The site on ethanolamine-phosphate cytidylyltransferase posed a mixed chemical problem. Its helices carried nonpolar side chains interspersed with charged ones, and a neighbouring strand offered backbone hydrogen bonds. A binder had to cover the greasy patches without leaving buried polar groups unpaired.

Target sequence: MATTQTIIEFAEGRAPRPTDKIVYVCGAFDLFHIGHLSFLEEAAKLGDYLIVGILNDQIINEYKGSNHPIMSLHERVLSVLAYKPVNEVVIGAPYCVSDDIIDRFNISVVCQGSRVPHHDKSGNDPFEAPKRRGIYCEVDSGSDMTTEKIIERIIEHR

Starting minibinder, 70 residues: MTLRERILRAAERIERILDLLGPEPYEGASSPEDFELYRRFVRRLRKLARELIALARSGGDWRKVFRARR

A model of the two together, with the target as the first chain:
């Protein structure tokens, strides 16, 4: 399940250079908040070029249920692209970070936040390939902010 | 719906969401540095959304703002 499309931030944005250390992260990034910003800030420090995979709506809804995600795929893509350290976004990234993804994007480091790891629908570790290759890293964002807390704030707003 | 149309609708909805959130930091921002980072992000996101909307209304294409690669 390889992606076929990415977006580079702004038309003047650059493609990765052969010498760039490429960092890859993946997630929902719904209602982009300070926890996401802090996480991406720390991830960006690990390399020279930051690629962010954005999960499609169906994957997120199967996982979280209810009205999730609050923002559609492309709304979440645009939100992430507005954060300056992000160089490139993969639209509709797969849940698992496969060897194909690593090879296609020449990924040097795969990061996940310190949240509890989840197995995919088949019981497999979505980070098996990065771990096997020795390029997996966990990053502490330093924030407990969640999309659910933001939704509560919006509901309480007068 | 085309990718162009999805981008435009996303930009328009992003502006409405930012209006609902308001200008003030929400619960969870804990330091002056975090507040400023968030505010700078919001300014950039709103600018991006407005640019895409204006470009679409003038007959332009989101590809003038972003580039795609395989």
């Amino acid at each position: 399940m390889a992606t076929t499309q990415t977006i580079i931030e702004f038309a003047e944005g650059r493609a990765p250079r052969p010498t760039d250390k490429i960092v890859y992260v993946c997630g929902a990034f719904d209602l982009f908040h300070i926890g996401h910003l802090s996480f991406l800030e720390e991830a960006a420090k690990l390399g020279d070029y930051l690629i962010v995979g954005i999960l499609n709506d169906q994957i997120i809804n199967e996982y979280k249920g209810s009205n999730h995600p609050i923002m559609s795929l492309h709304e979440r893509v645009l939100s992430v692209l507005a954060y300056k350290p992000v160089n490139e976004v993969v639209i509709g990234a797969p849940y698992c970070v496969s060897d194909d993804i690593i090879d296609r994007f020449n990924i040097s480091v795969v990061c996940q936040g310190s949240r509890v790891p989840h197995h995919d629908k088949s019981g497999n570790d979505p980070f098996e390939a990065p771990k096997r290759r020795g390029i997996y890293c966990e990053v502490d964002s330093g924030s407990d902010m969640t999309t659910e807390k933001i939704i509560e704030r919006i509901i309480e707003h007068r | 719906m085309t990718l162009r149309e999805r981008i435009l609708r996303a930009a328009e909805r992003i502006e409405r969401i930012l209006d609902l959130l308001g200008p003030e930091p929400y619960e969870g921002a804990s330091s002056p540095e975090d507040f400023e980072l968030y505010r700078r992000f919001v300014r950039r996101l709103r600018k991006l959304a407005r640019e895409l909307i204006a470009l679409a209304r003038s007959g332009g294409d989101w590809r003038k703002v972003f580039r795609a690669r395989r």

All structures here were modeled, so every binding effect is a prediction rather than a measurement. Residues belong to the binder unless marked as the target's. The starting design laid two helices and a short strand against the site and served as the first parent, meaning the best design so far.

## Mutant 1

Relative to the parent, D34Y, L48V, W62L and R67M greatly weakened the predicted association. In the parent, L48 had rested against target F10, L78 and A82, and R67 had hydrogen-bonded to the backbone of target A11 and G13. Valine's shorter reach and methionine's lack of side-chain donors may both have hurt, but the mutant could not be placed reliably.

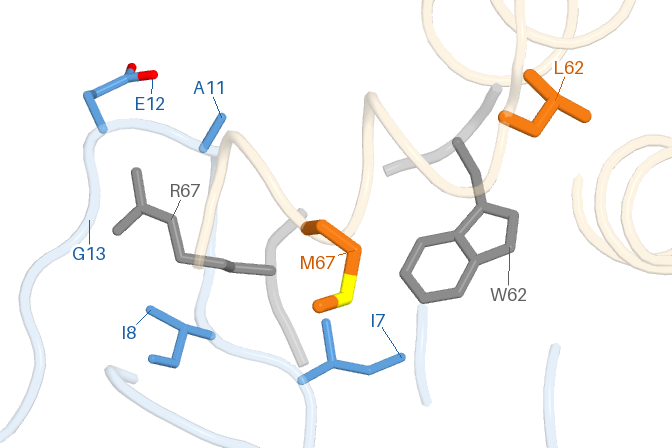
R67M and W62L overlaid on the parent's pose, with old side chains gray, new ones orange, and target I7, I8, A11, E12 and G13 blue. Here and below, any dashes link polar atoms that lie close in one sampled model; some don't hold up in repeat predictions, and the text doesn't count them.

## Mutant 2

Given E24T, G28L, F41Y and W62Y, the mutant was expected to surpass the parent in binding. On helix 1, two largely idle positions found partners: T24 met target R153 and I154, and L28 covered target M145 and I150. On helix 2, Y41 kept the old ring's contacts and added a hydrogen bond to the backbone of target S79. Y62 made no lasting contact, and the R44 salt bridge to target E9 was among the losses. No change could be credited alone, and all four passed into the new parent.

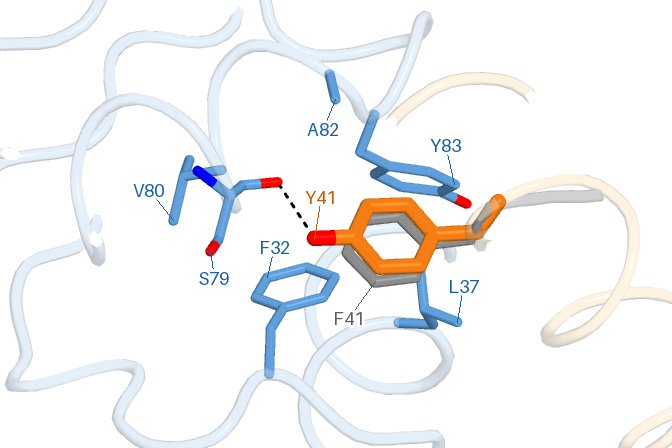
F41Y among target F32, L37, S79, A82 and Y83.

## Mutant 3

With T24H and Y38Q, engagement was predicted to be severely impaired. T24 had touched target R153 and I154, while Y38 had lain against target H33 and L37. Losing that aromatic surface was a plausible cost, though no dependable complex emerged to show it.

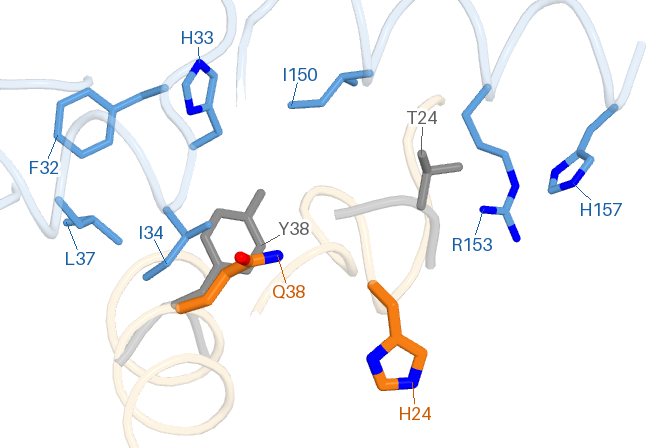
T24H and Y38Q overlaid on the parent's pose, near target H33, L37, R153 and H157.

## Mutant 4

R13E, Y38F, R63Y and R70Y rendered the binder far less potent in modeled binding. It docked differently, with none of the new residues in steady contact. R13 had formed a salt bridge with target E75, so glutamate probably turned attraction into repulsion. Position 38 also lost its hold on target H33 and L37.

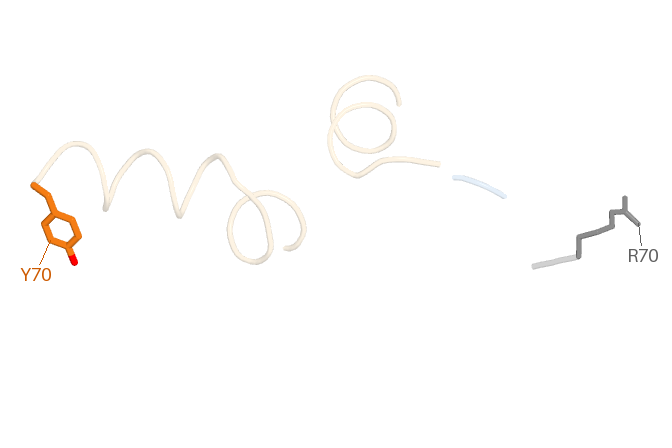
R70Y with the parent laid onto the new pose, and no target residue near enough to draw.

## Mutant 5

The I17V and Y41M mutant lost much of its predicted affinity. I17 had contacted target M71, and Y41 had sat among target F32, L37, S79, A82 and Y83. Valine is shorter, and methionine has neither ring nor hydroxyl, so both spots may have been poorly filled. The new arrangement remained uncertain.

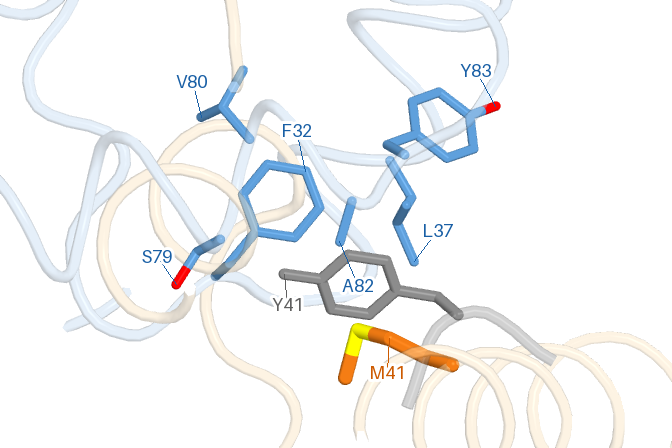
Y41M overlaid on the parent's pose, among target F32, L37, S79, A82 and Y83.

## Mutant 6

When introduced into the parent, I14Y and T24F sharply impaired computed binding. I14 had fitted against target E75 and L78, and T24 against target R153 and I154. Aromatic rings may have been too bulky along this face of helix 1, although the model gave no trustworthy placement.

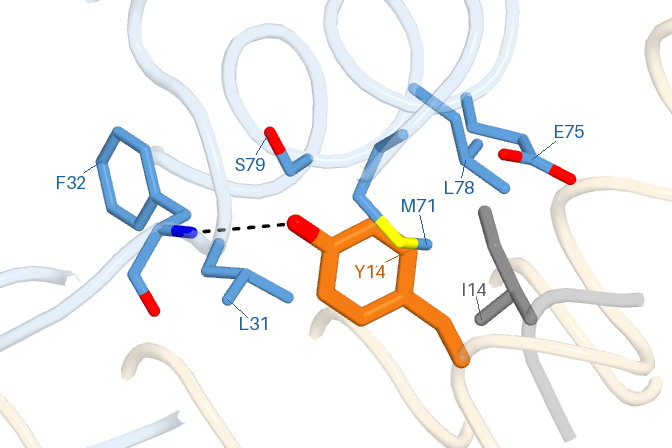
I14Y near target F32, M71, E75, L78 and S79.

## Mutant 7

Compared with the parent, Y41F and L52V substantially weakened the modeled association. F41 kept the ring contacts but lost the hydrogen bond to target S79, and V52 no longer reached target L78. The binder shifted, and T24 left target R153 and I154. This suggested a role for the hydroxyl, though the shortened leucine could equally have been responsible.

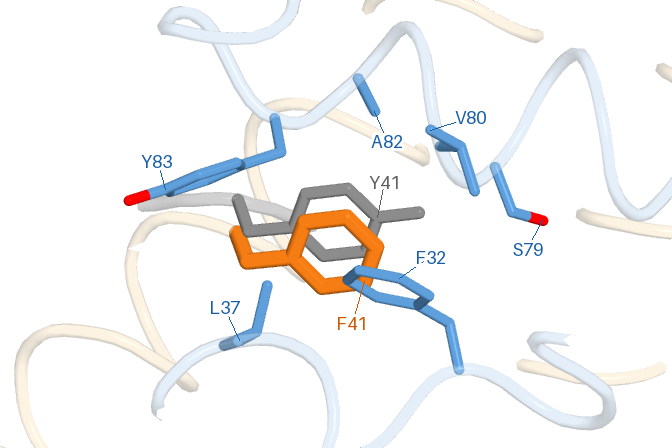
Y41F beside target F32, L37, S79, A82 and Y83.

## Mutant 8

Given L21A and R44Y, binding was expected to fall far short of the parent's. L21 had leaned on target L31, while R44 had touched target K84 and hydrogen-bonded to the backbone of target A82. Alanine likely gave up nonpolar contact, and tyrosine may not have reproduced that bond. No reliable structure settled the matter.

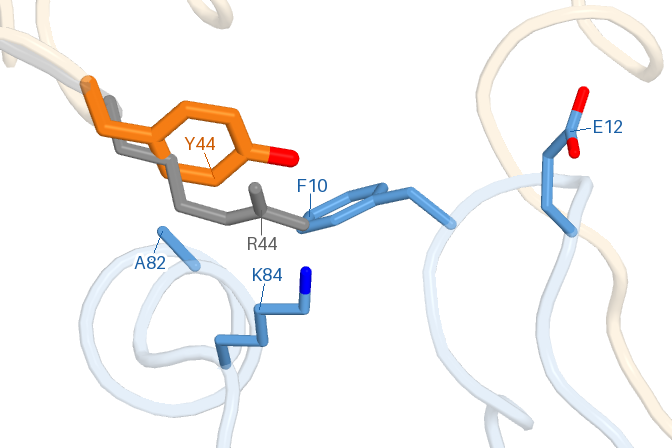
R44Y near target F10, E12, A82 and K84.

## Mutant 9

Once the binder took on L3R, R13P, I14A and R44Y, its predicted engagement dropped steeply. L3 had only grazed the target, but R13 had paired with target E75, I14 had covered target L78, and R44 had bonded to target A82. Proline removed a charge and may have distorted helix 1, while alanine offered little packing surface. The mutant found no convincing fit.

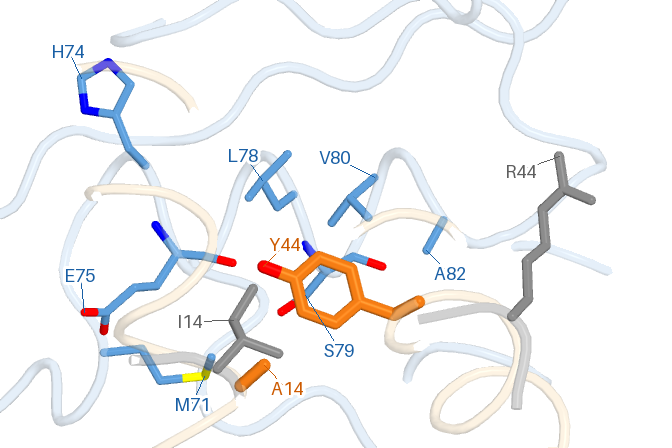
R44Y and I14A overlaid on the parent's pose, near target E75, L78, S79 and A82.

## Mutant 10

L37R and F66I made the binder more potent than the parent in predicted binding. L37 on helix 2 had made only nonpolar contacts. Arginine still touched target L37, and also reached target S38 with a hydrogen bond and target E41 with a salt bridge. On the strand, I66 kept phenylalanine's contacts with target I8, F10 and L81. Elsewhere, Y38 gained a hydrogen bond to the backbone of target F32, while T24 lost its contacts. The added polar bonds seemed the likelier cause, but neither change was tested alone. Both were carried forward.

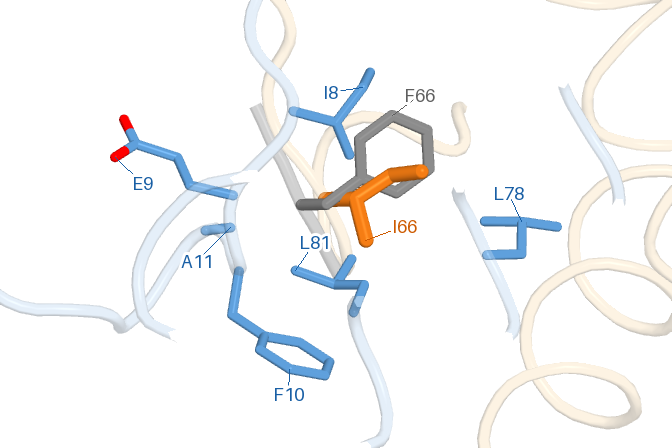
F66I beside target I8, E9, F10 and L81.

## Mutant 11

The A10F and E27Q mutant suffered a large loss of computed affinity. A10 had sat close against target H74, E75 and L78, probably leaving no room for a ring. E27 had formed a salt bridge with target R153, which neutral glutamine could not keep. The replacements' own contacts could not be established.

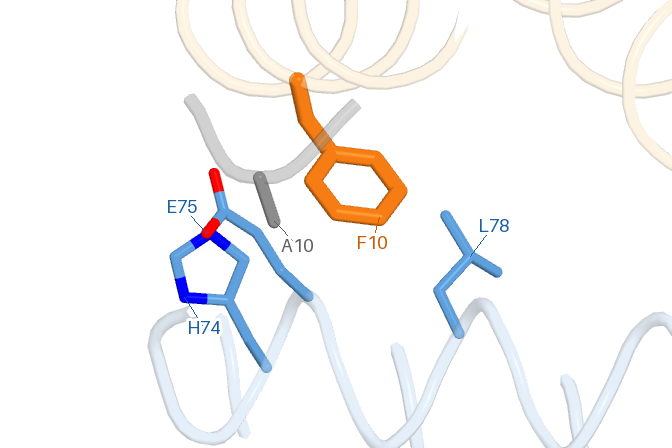
A10F beside target H74, E75 and L78.

## Mutant 12

Introduced together, R13Y and D34W strongly impaired predicted binding. R13 had lain against target E75, and D34 against target I34. Tyrosine removed a positive charge next to an acid, and tryptophan may have crowded helix 2, but the complex was too uncertain to confirm either.

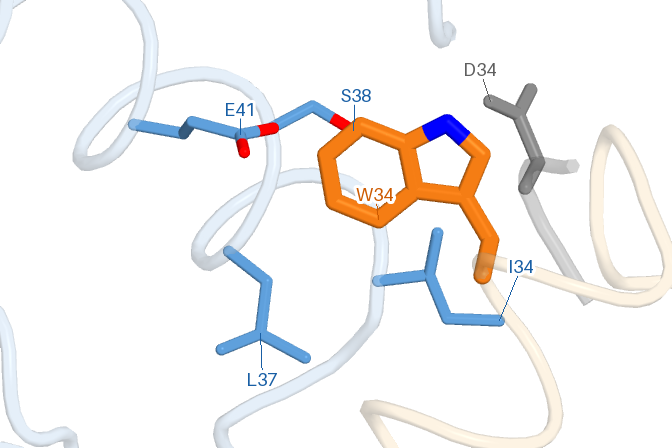
D34W near target I34, L37, S38 and E41.

## Mutant 13

Relative to the parent, L21V, L28R, L45R and R67H greatly weakened the computed association. V21 lost target F32 and R153, R28 left target M145 and I150, and R45 gave up target F32 and S79. Charged side chains presumably suited these largely nonpolar patches poorly. H67 paired with the backbone of target I8 instead of E9, losing the salt bridge to the latter.

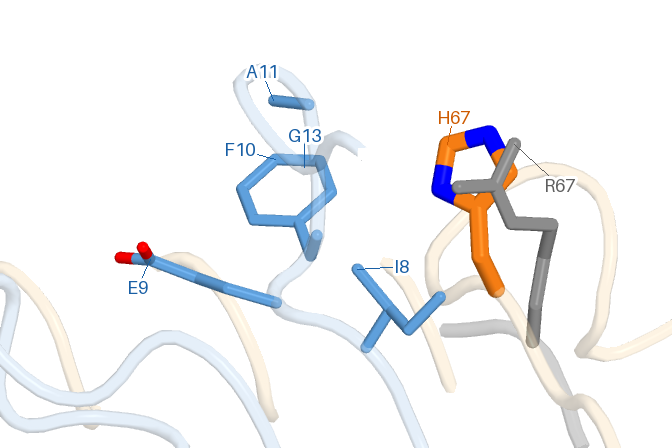
R67H alongside target I8, E9, F10, A11 and G13.

## Mutant 14

Given P25I and A29I, the mutant was expected to bind better than the parent. P25 had touched target R153, whereas I25 settled on target I150, a plausible hydrophobic match. The loop residue I29 only brushed target I34. Nearby, T24 regained target R153 and I154 and added target H157, so replacing proline may also have helped seat the end of helix 1. Both changes entered the parent, their separate shares unknown.

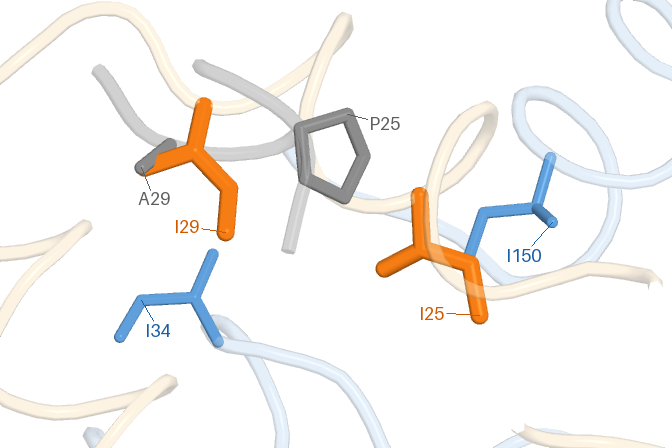
P25I and A29I near target I34 and I150, with the parent laid onto the new pose.

## Mutant 15

With I7V, T24V, E27D and R69H, engagement was predicted to be much poorer. E27 had bonded to target R153 and H157, but the shorter aspartate scarcely reached the former. V24 also lost target H157, and H69 gave up both backbone pairing with target I7 and a salt bridge with target E88. V7 still met target L78 and added target F10, making the polar losses the likelier explanation.

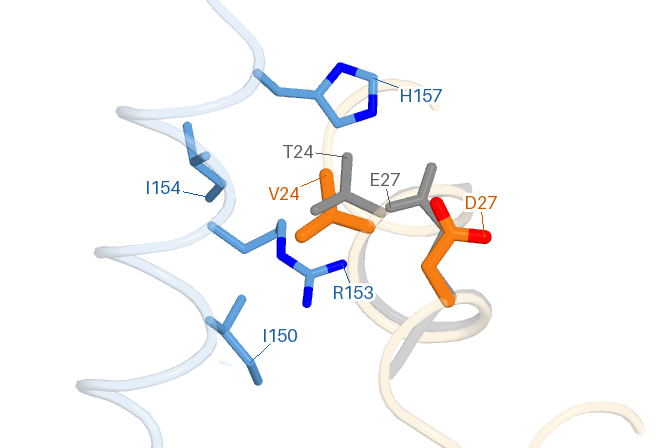
T24V and E27D near target I150, R153, I154 and H157.

## Mutant 16

Y38Q and V65Q left the binder far less potent in modeled binding. Y38 had covered target F32, H33 and I34 and bonded to the backbone of the first. Glutamine managed only a hydrogen bond to the backbone of target I34, apparently a poor substitute. Position 65 also lost its backbone pairing with target A11.

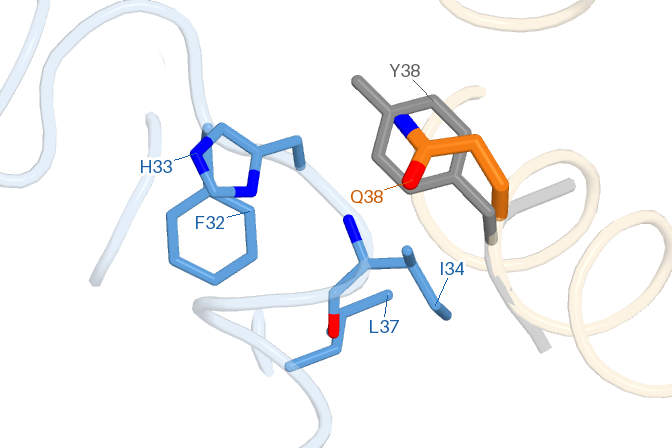
Y38Q beside target F32, H33, I34 and L37.

## Final design

Mutant 14 was the best overall, with a confidently modeled interface and predicted binding far better than the start's. It carried E24T, P25I, G28L, A29I, L37R, F41Y, W62Y and F66I.

Final sequence: MTLRERILRAAERIERILDLLGPTIYELISSPEDFERYRRYVRRLRKLARELIALARSGGDYRKVIRARR

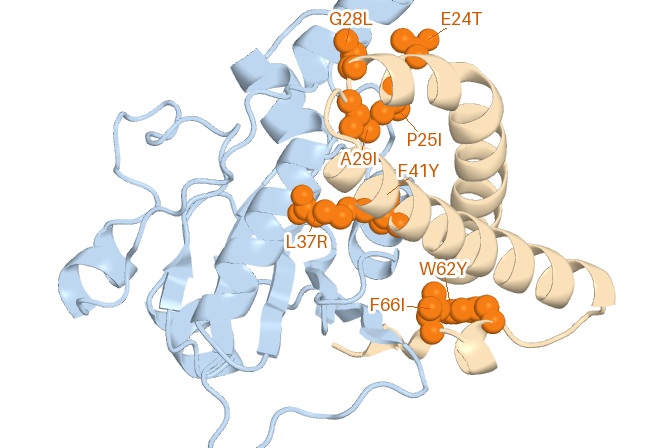
The final complex, with the target pale blue, the binder pale orange, and side chains that differ from the start as orange spheres.

Because changes always came in groups, the preferences at single positions remained inferences. The predictions favored a small A10 and aliphatic I14, L45, L48 and L52 against the target helix running from H74 to A82. They also favored L21, T24, I25 and L28 over the patch around target I150 and I154, and tyrosines at 38 and 41 that combined ring packing with hydrogen bonds to the target backbone.

Around this core they favored complementary charges: R13 for target E75, E27 for target R153, R37 for target E41, and R67 and R69 for target E9 and E88. Positions 65, 67 and 69 paired with the target's backbone along its strand edge, and R44 bonded to target A82. The predictions disfavored mutants that put rings at 10 or 14, trimmed core side chains, placed charge at 28 or 45, or gave up the two tyrosines or the charged partners.